# Designing a small binder for a NifU-like protein, one change at a time

The surface to be covered is a mixed one. Helices supply greasy side chains, a tyrosine and several glutamines, loops add exposed backbone, and charged residues are scattered around the edge. It belongs to a NifU-like protein from the Parcubacteria group, a family associated with iron-sulfur cluster assembly. The binder is an 88-residue helical minibinder.

Structures and outcomes alike are computed: each verdict condenses a prediction model's view of the interface, and nothing was measured in a lab.

Target sequence: MNIYAQNILNHYQCPRHRGEMPAADASGRELNRSCGDEMTVYVKIKDGLVSAISFTGKGCAISTAAISILSEELIGLSKNEILKMDIDDIRKLLGIEISWRREKCALIGLRALQGALRSLGSDKL

Starting binder sequence: SEEEEEEFEEFVELLVKAAANPENDRMTPRDVYDLMEAYFGEEAMEDVDFEELLEEAGIPEDTYNDPEAYKRLAYALKRIAREAAARR

Here is the predicted structure of the unmutated complex.
């Protein structure tokens, strides 16, 4: 049963929270020259916790699915919790192994989000 | 098994439909490869030379939103994944 591949396709077809965020507290942009992916991730913080995530840009199936899933699953986490995340967290959320060749692609949305969070400074913690 | 074949056929139909939908992001041959890798697992796809496969299938790397080409690519990758499993 390939429920994980179907979930990835679903998030690729219907990305959650795609769009600009006019009143975002921060945004971050990442470019992956290896696959041509580019993503901008927007974030809002409320009471020291992430309250909204959205994104724009062009990604591959894996990178788009990853940020779509992150935009739902990371709501309610602190900046520090998200900054500690890495490729293993993406593997867990997607439910698949991710080859080393695809790691940068899979991480582009998370790295853009982490960049946005770092730009907030301490007054948003 | 017949169930596995039917499930794969259904997945490919969804993939082809997604590629044909103009409201979706552009789907490239690389996206098809990534979806098949998710479907069969990294190990099944370990020996694939993607550029050579595209050349043999007559699919330019800069192709986008070509459902018929993507169906051919998905089935070619399935054959390779099946052959890899048989050798183990």
């Amino acid at each position: 049963m390939n429920i994980y591949a179907q979930n990835i396709l679903n998030h690729y077809q219907c990305p959650r929270h795609r769009g600009e965020m006019p009143a975002a507290d921060a945004s971050g942009r990442e470019l992956n020259r290896s696959c041509g992916d580019e993503m901008t991730v927007y974030v809002k913080i409320k009471d020291g916790l992430v309250s909204a995530i959205s994104f724009t840009g062009k990604g591959c199936a894996i990178s788009t699915a990853a940020i779509s899933i992150l935009s739902e699953e990371l709501i309610g986490l602190s900046k520090n919790e998200i900054l500690k995340m890495d490729i293993d967290d993406i593997r867990k959320l997607l439910g698949i192994e991710i080859s080393w060749r695809r790691e940068k692609c899979a991480l582009i949305g998370l790295r853009a989000l982490q960049g946005a969070l770092r730009s907030l400074g301490s007054d948003k913690l | 098994s017949e169930e596995e074949e039917e499930e794969f056929e259904e997945f490919v139909e969804l993939l082809v439909k997604a590629a044909a939908n103009p409201e979706n992001d552009r789907m490239t041959p690389r996206d098809v490869y990534d979806l098949m890798e998710a479907y069969f697992g990294e190990e099944a796809m370990e020996d694939v030379d993607f550029e050579e496969l595209l050349e043999e299938a007559g699919i330019p790397e800069d192709t986008y939103n070509d459902p018929e080409a993507y169906k051919r690519l998905a089935y070619a990758l399935k054959r390779i994944a099946r052959e890899a499993a048989a050798r183990r």

On the target, Ala5, Ile8, Leu9, Ala61 and Ile62 form the greasy part, beside Tyr12 and Gln13. Arg18, Asp37, Glu97 and Arg102 bring charge. The binder covers them with its first two helices, the loop between them, and the start of its third helix. Each variant is compared with the parent, the best design so far.

## 1. An acid away from the interface

Problem: Binder Asp62 sits in a loop and has no lasting contact with the target. Does Asp62Glu, which keeps the charge and adds length, matter?

Solution: Predicted affinity decreases, so the parent stays. Glu62 doesn't reach the target either, and the contacts offer no explanation.

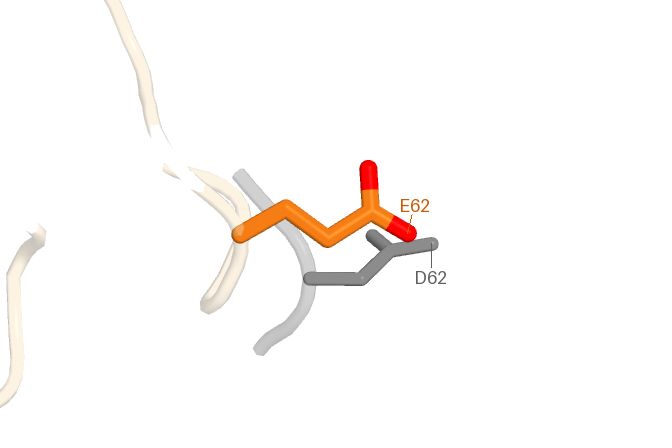
Asp62Glu, with the old side chain in gray and the new one in orange; no target residue is close enough to be drawn. The close-ups each come from a single predicted structure, whose polar contacts are dashed; a bond that most other predictions lack is treated as absent in the text.

## 2. Three changes around the tyrosine

Problem: In the inter-helix loop, Asp25 pairs with target Arg18, and its backbone hydrogen-bonds to Tyr12. Met27 covers Tyr12, while Tyr39 on helix 2 lies against Asn2 and Ala5. What does Asp25Trp + Met27Ala + Tyr39Ala do?

Solution: Computed binding drops sharply, and the model can't place the variant reliably. The parent is kept. A lost charge pair and two trimmed side chains may all contribute, but the changes came together and can't be separated.

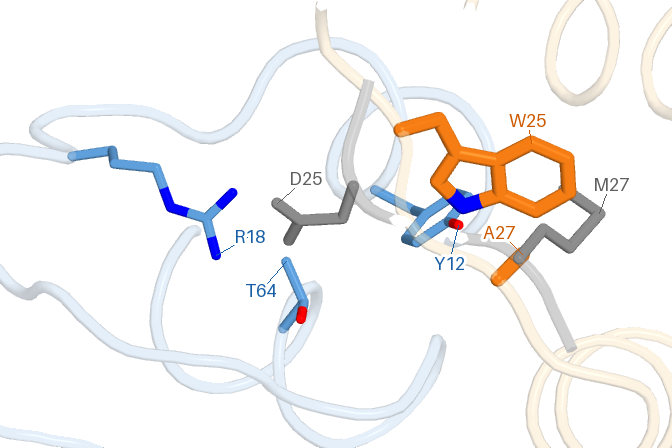
Asp25Trp and Met27Ala, laid onto the parent's pose, near target Tyr12, Arg18 and Thr64.

## 3. A longer reach from helix 1

Problem: Leu14 on helix 1 only grazes target Leu9 and Gln13. Glu23, in the loop, contacts nothing, and Glu42, on helix 3, sits near the equally negative Glu97. How does Leu14Arg + Glu23Asn + Glu42Pro fare?

Solution: The predicted effect is positive, and all three changes carry forward into a new parent. Arg14 hydrogen-bonds to Gln6 and Gln13 and lies along Leu9; Pro42 rests against Glu97. Polar reach toward glutamines and the loss of a charge clash both plausibly help, though neither is isolated.

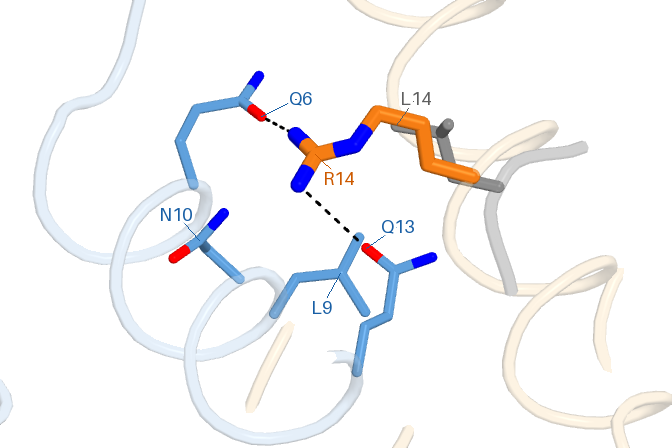
Leu14Arg beside target Gln6, Leu9, Asn10 and Gln13.

## 4. A charge facing leucine

Problem: Next to Arg14, Leu15 makes slight contact with target Leu9. Can Leu15Glu put a negative charge there?

Solution: It is expected to be a much weaker binder, with no dependable placement on the target, so the parent stands. The likely reason is polarity: an acid is a poor neighbor for a leucine.

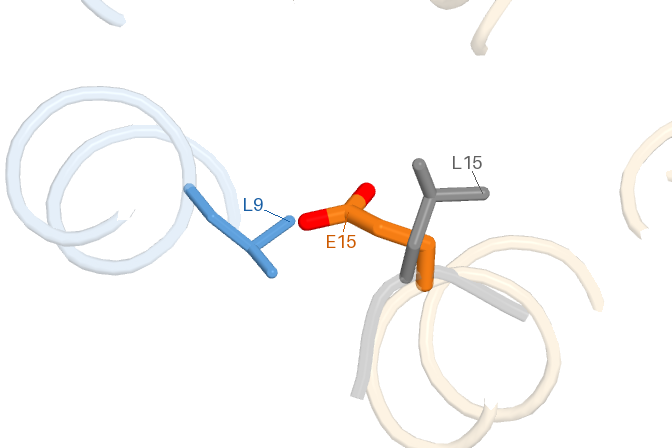
Leu15Glu, laid onto the parent's pose, near target Leu9.

## 5. Greasy residues in a charged loop

Problem: Ala18, on helix 1, touches Tyr12 and Gln13. Asp25 pairs with Arg18 and hydrogen-bonds to Thr64 and the backbone of Gly59; neighboring Arg26 pairs with Asp37 and covers Cys60. What follows from Ala18Gln + Asp25Val + Arg26Val?

Solution: Predicted affinity is lower, and the parent remains. Val25 leans on Tyr12, Val26 keeps only a backbone hydrogen bond to Tyr12, and Gln18 touches Gln13 alone. Losing two charge pairs probably costs more than the valines return, although Gln18 may share the blame.

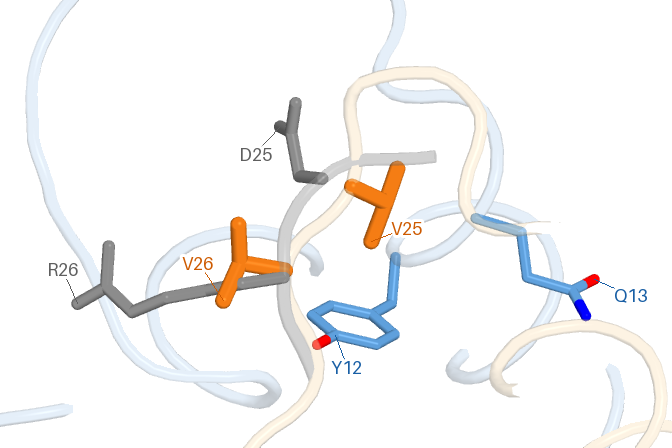
Asp25Val and Arg26Val near target Tyr12 and Gln13, with the parent laid onto the variant's pose.

## 6. A long side chain on helix 2

Problem: Ala38, on helix 2, rests against target Ala5. Would Ala38Lys gain by reaching further?

Solution: Computed binding goes down, and the change is dropped. Lys38 actually touches more, namely Tyr4, Ala5, Gly95 and Ile96, and hydrogen-bonds to the backbone of Gly95. A long, charged chain may simply be too bulky here, but the contacts alone don't show it.

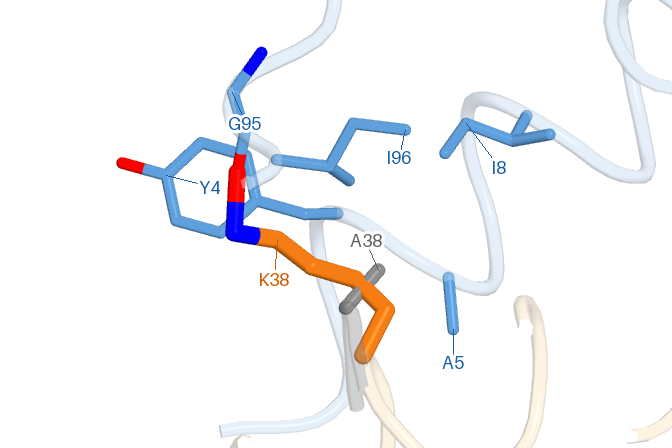
Ala38Lys among target Tyr4, Ala5, Ile8, Gly95 and Ile96.

## 7. Prolines in the loop

Problem: Asp25 and Arg26 still hold their charge pairs with Arg18 and Asp37, and Ala38 still meets Ala5. Can Asp25Pro + Arg26Pro + Ala38Val stiffen the loop and fill space on helix 2?

Solution: The variant is expected to be a weaker binder than the parent, which is retained. Pro25 keeps the backbone hydrogen bond to Tyr12, Pro26 hardly meets the target, and Val38 adds contact with Ile96. Proline can't replace either charge, a likely cost, but the three effects are mixed.

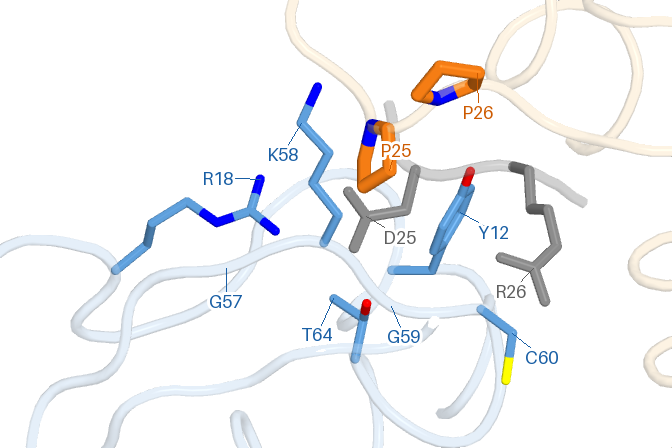
Asp25Pro and Arg26Pro near target Tyr12, Arg18, Gly57, Lys58, Gly59, Cys60 and Thr64.

## 8. Isoleucine at the loop's edge

Problem: Asn24, at the start of the binding loop, sits against Tyr12. Is a greasier residue, Asn24Ile, a better partner?

Solution: The predicted effect is negative, so asparagine stays. Ile24 shifts to Gln13, and Ala38 loses its contact with Ala5. A greasy side chain against a polar glutamine is probably a poor match.

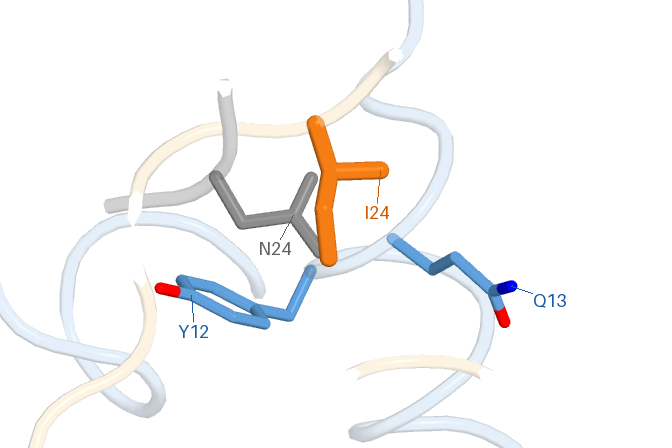
Asn24Ile near target Tyr12 and Gln13.

## 9. Leucine for alanine on helix 1

Problem: Ala18 makes small contacts with Tyr12 and Gln13. Does the larger Ala18Leu cover more?

Solution: Predicted affinity falls, and the parent keeps its alanine. Leu18 reaches Leu9 and Gln13 but gives up Tyr12, while Arg14 picks up a hydrogen bond to Asn10. The extra bulk may fit poorly, despite the new contacts.

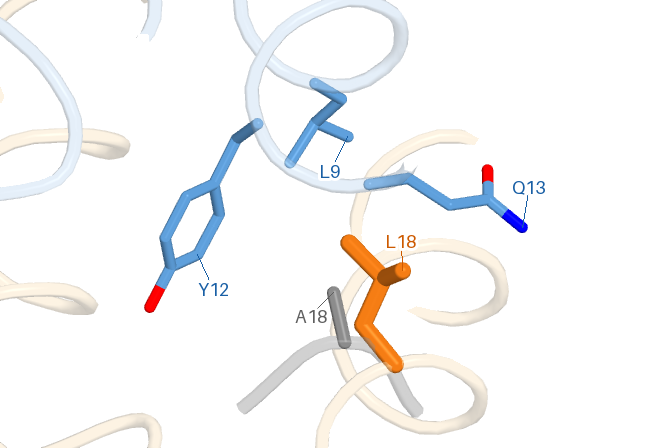
Ala18Leu beside target Leu9, Tyr12 and Gln13.

## 10. Removing the acid at position 31

Problem: Asp31, on helix 2, hydrogen-bonds to the backbone of Ala61 and Ile62, and pairs with Arg102. Can Asp31Ile trade that for greasy contact?

Solution: It can't, according to the model: computed binding goes down and the parent is unchanged. Ile31 touches Tyr12, Cys60 and Ala61, but it can't form the hydrogen bonds or the charge pair, which is the likely cost.

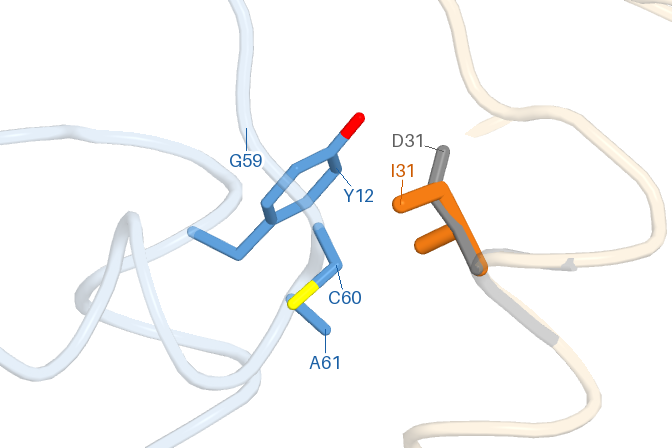
Asp31Ile near target Tyr12, Gly59, Cys60 and Ala61, with the parent laid onto the variant's pose.

## 11. Trimming a leucine

Problem: Leu35, on helix 2, lies against target Ile8 and Leu9. How much of that side chain is needed? Leu35Ala cuts it back.

Solution: Predicted affinity decreases greatly, the placement becomes unreliable, and leucine stays. The smaller alanine probably leaves greasy target surface uncovered.

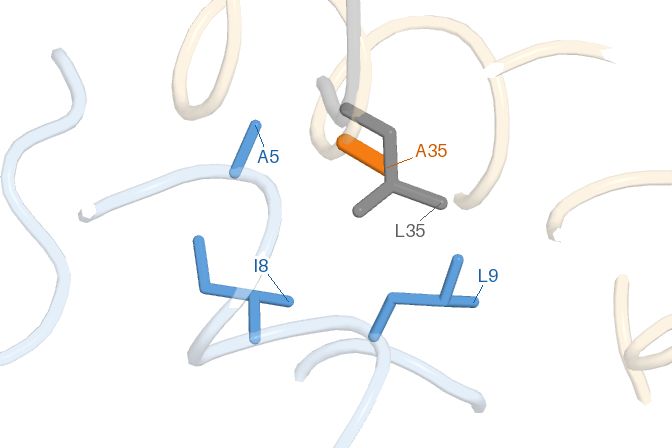
Leu35Ala, laid onto the parent's pose, near target Ala5, Ile8 and Leu9.

## 12. A flexible greasy chain at position 31

Problem: Asp31 still binds the backbone of Ala61 and Ile62 and pairs with Arg102. Does Asp31Met, long and flexible, do any better than isoleucine?

Solution: It is predicted to be far weaker than the parent, which remains in place. The model finds no trustworthy pose. Like isoleucine, methionine has no charge to offer Arg102.

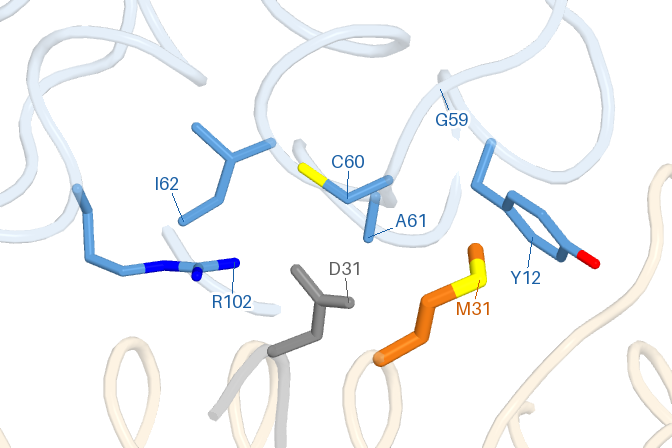
Asp31Met near target Tyr12, Gly59, Cys60, Ala61, Ile62 and Arg102.

## 13. No side chain at position 24

Problem: Asn24 rests against Tyr12. Is its side chain needed at all? Asn24Gly removes it.

Solution: Predicted affinity is essentially unchanged, and the parent is kept. Gly24 has no lasting target contact, and Ala38 loses its touch on Ala5, while Asp34 gains contact with Arg102. The asparagine side chain seems to contribute little.

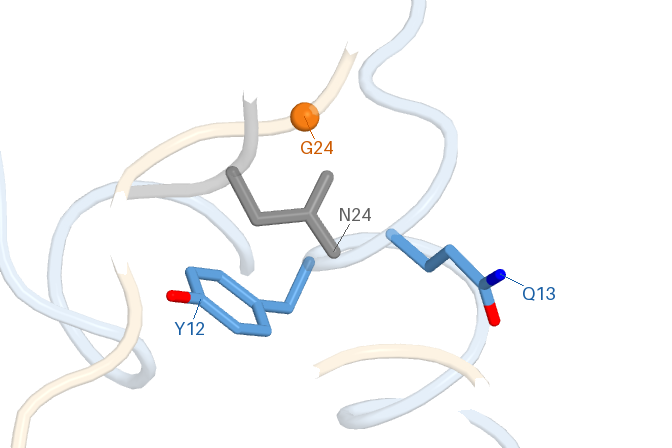
Asn24Gly near target Tyr12 and Gln13.

## 14. Histidine on helix 2

Problem: Ala38 fits against Ala5. Could Ala38His, a ring that can hydrogen-bond, use the polar Asn2 nearby?

Solution: It does reach Asn2, yet computed binding drops heavily and alanine is retained. His38 hydrogen-bonds to Asn2 and touches Ile96, but Tyr39 loses Ala5. As with lysine, size is the plausible problem.

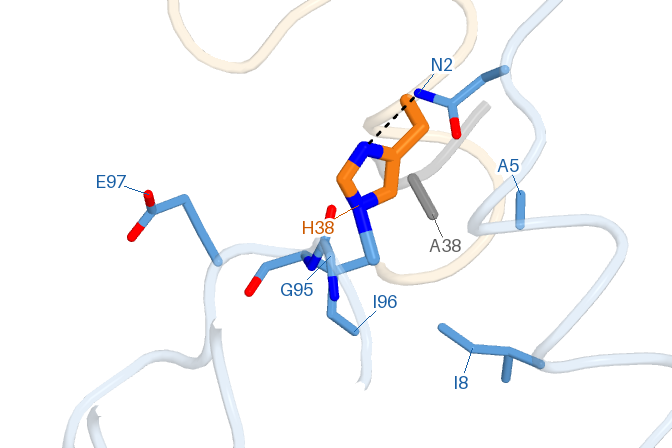
Ala38His near target Asn2, Ala5, Ile8, Gly95, Ile96 and Glu97.

## 15. The largest side chain on helix 1

Problem: Ala18 touches Tyr12 and Gln13. Can Ala18Trp add aromatic contact with that tyrosine?

Solution: The variant is expected to be a much weaker binder, so Ala18 stays. Trp18 meets only Gln13, not Tyr12. Its bulk probably fits even less well than leucine's.

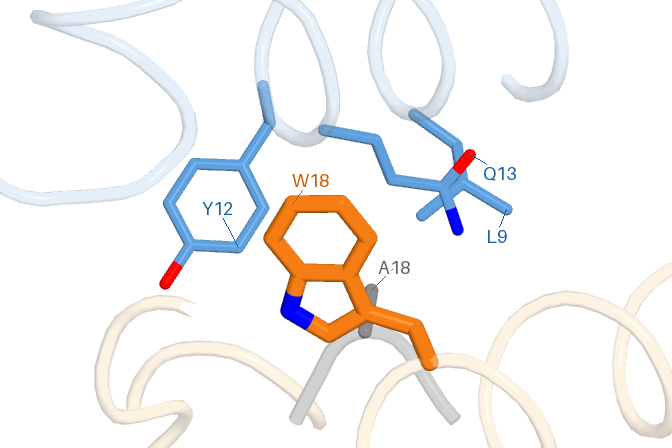
Ala18Trp near target Leu9, Tyr12 and Gln13.

## 16. Arginine facing arginine

Problem: Arg30, at the start of helix 2, lies against target Arg102, so two positive charges are close. What if Arg30Gln removes one?

Solution: Predicted affinity increases, and Gln30 joins the new parent. Glutamine keeps the contact with Arg102 without the positive charge, so reduced repulsion is the likely gain.

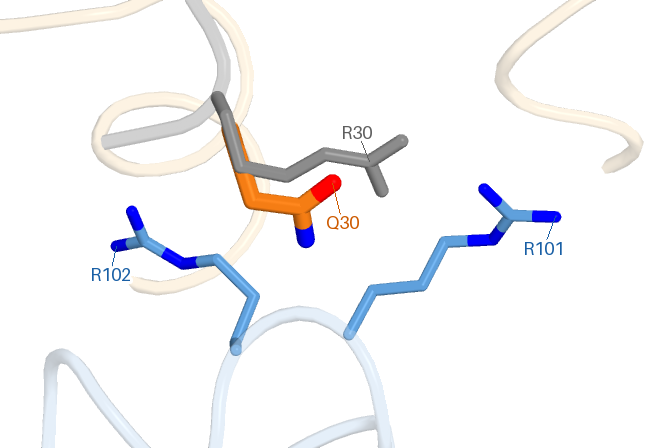
Arg30Gln near target Arg101 and Arg102.

## 17. Flipping a charge on helix 1

Problem: Lys17, on helix 1, has no lasting target contact. Does Asp- or Glu-like charge suit this spot, as in Lys17Glu?

Solution: Predicted affinity is lower, and lysine stays. Glu17 just reaches Gln13, while Asp25 and Arg26 lose some contacts with Gly59, Cys60 and Ala61. Why a change here should disturb the loop isn't clear from the contacts.

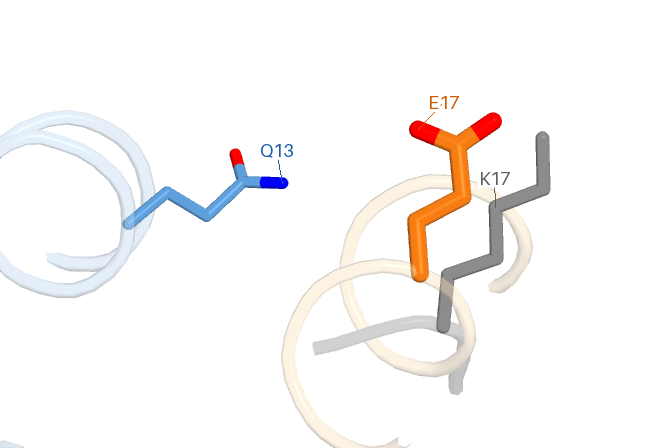
Lys17Glu near target Gln13.

## 18. The same charge, one carbon longer

Problem: Asp31 hydrogen-bonds to the backbone of Ala61 and Ile62 and pairs with Arg102. Does Asp31Glu, equally negative, preserve this?

Solution: The predicted effect is strongly negative, and the parent keeps aspartate. Glu31 still touches Cys60 and Ala61 but loses the hydrogen bonds and the charge pair. Charge alone is evidently not enough in the model; the extra length is the likely fault.

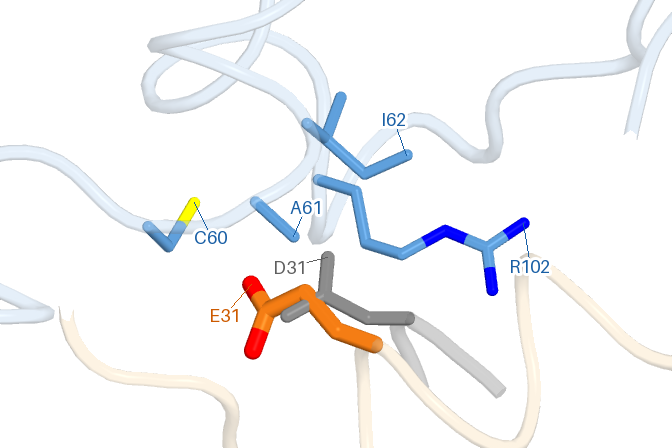
Asp31Glu near target Cys60, Ala61, Ile62 and Arg102.

## 19. Leucine or isoleucine

Problem: Leu35 covers target Ile8. Does Leu35Ile, the same size but branched differently, change anything?

Solution: Computed binding goes up, and Ile35 enters the parent. It still covers Ile8, while Asp25 loses its hydrogen bond to the Gly59 backbone. The contacts don't explain the gain; a better fit of shape is only a guess.

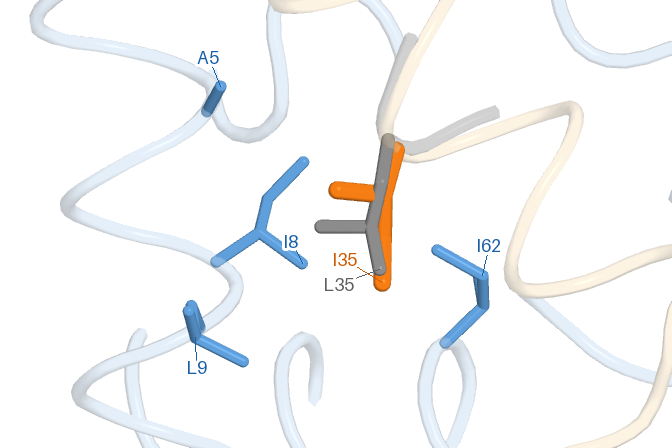
Leu35Ile near target Ala5, Ile8, Leu9 and Ile62.

## The best design and what this target wants

The best design carries Leu14Arg, Glu23Asn, Arg30Gln, Leu35Ile and Glu42Pro, and its predicted affinity is much higher than the start's.

Final binder sequence: SEEEEEEFEEFVERLVKAAANPNNDRMTPQDVYDIMEAYFGPEAMEDVDFEELLEEAGIPEDTYNDPEAYKRLAYALKRIAREAAARR

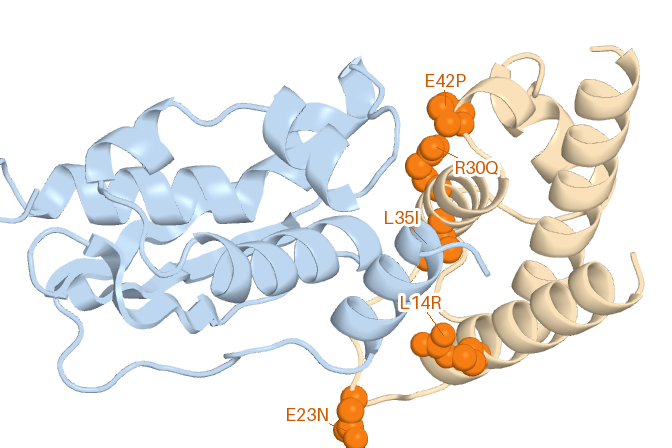
The whole complex, with the target in pale blue, the binder in pale orange and the changed side chains as orange spheres.

The predictions favor a binder whose second helix carries a precise acid and a greasy anchor. Position 31 wants aspartate, which binds the backbone of target Ala61 and Ile62 and pairs with Arg102; isoleucine, methionine and even glutamate all lose. Position 35 wants a full-sized greasy residue over Ile8, with isoleucine ahead of leucine and alanine far behind. Position 30, facing Arg102, does better with neutral glutamine than with arginine.

Positions 18 and 38 favor small alanine. Every larger residue tried there loses, even when it adds contacts, though glutamine at 18 and valine at 38 were tested only alongside other changes. Position 15 should stay greasy, not acidic.

In the loop, Asp25 and Arg26 appear valuable for pairing with Arg18 and Asp37, but they were never changed alone. Position 24 tolerates glycine but not isoleucine. Arg14, reaching Gln6 and Gln13, and Pro42, beside Glu97, arrived together with Asn23, so their separate worth is unknown.

What to avoid, then, is bulk where alanine fits, greasy replacements for paired charges, and like charges face to face. More contacts don't guarantee a better prediction.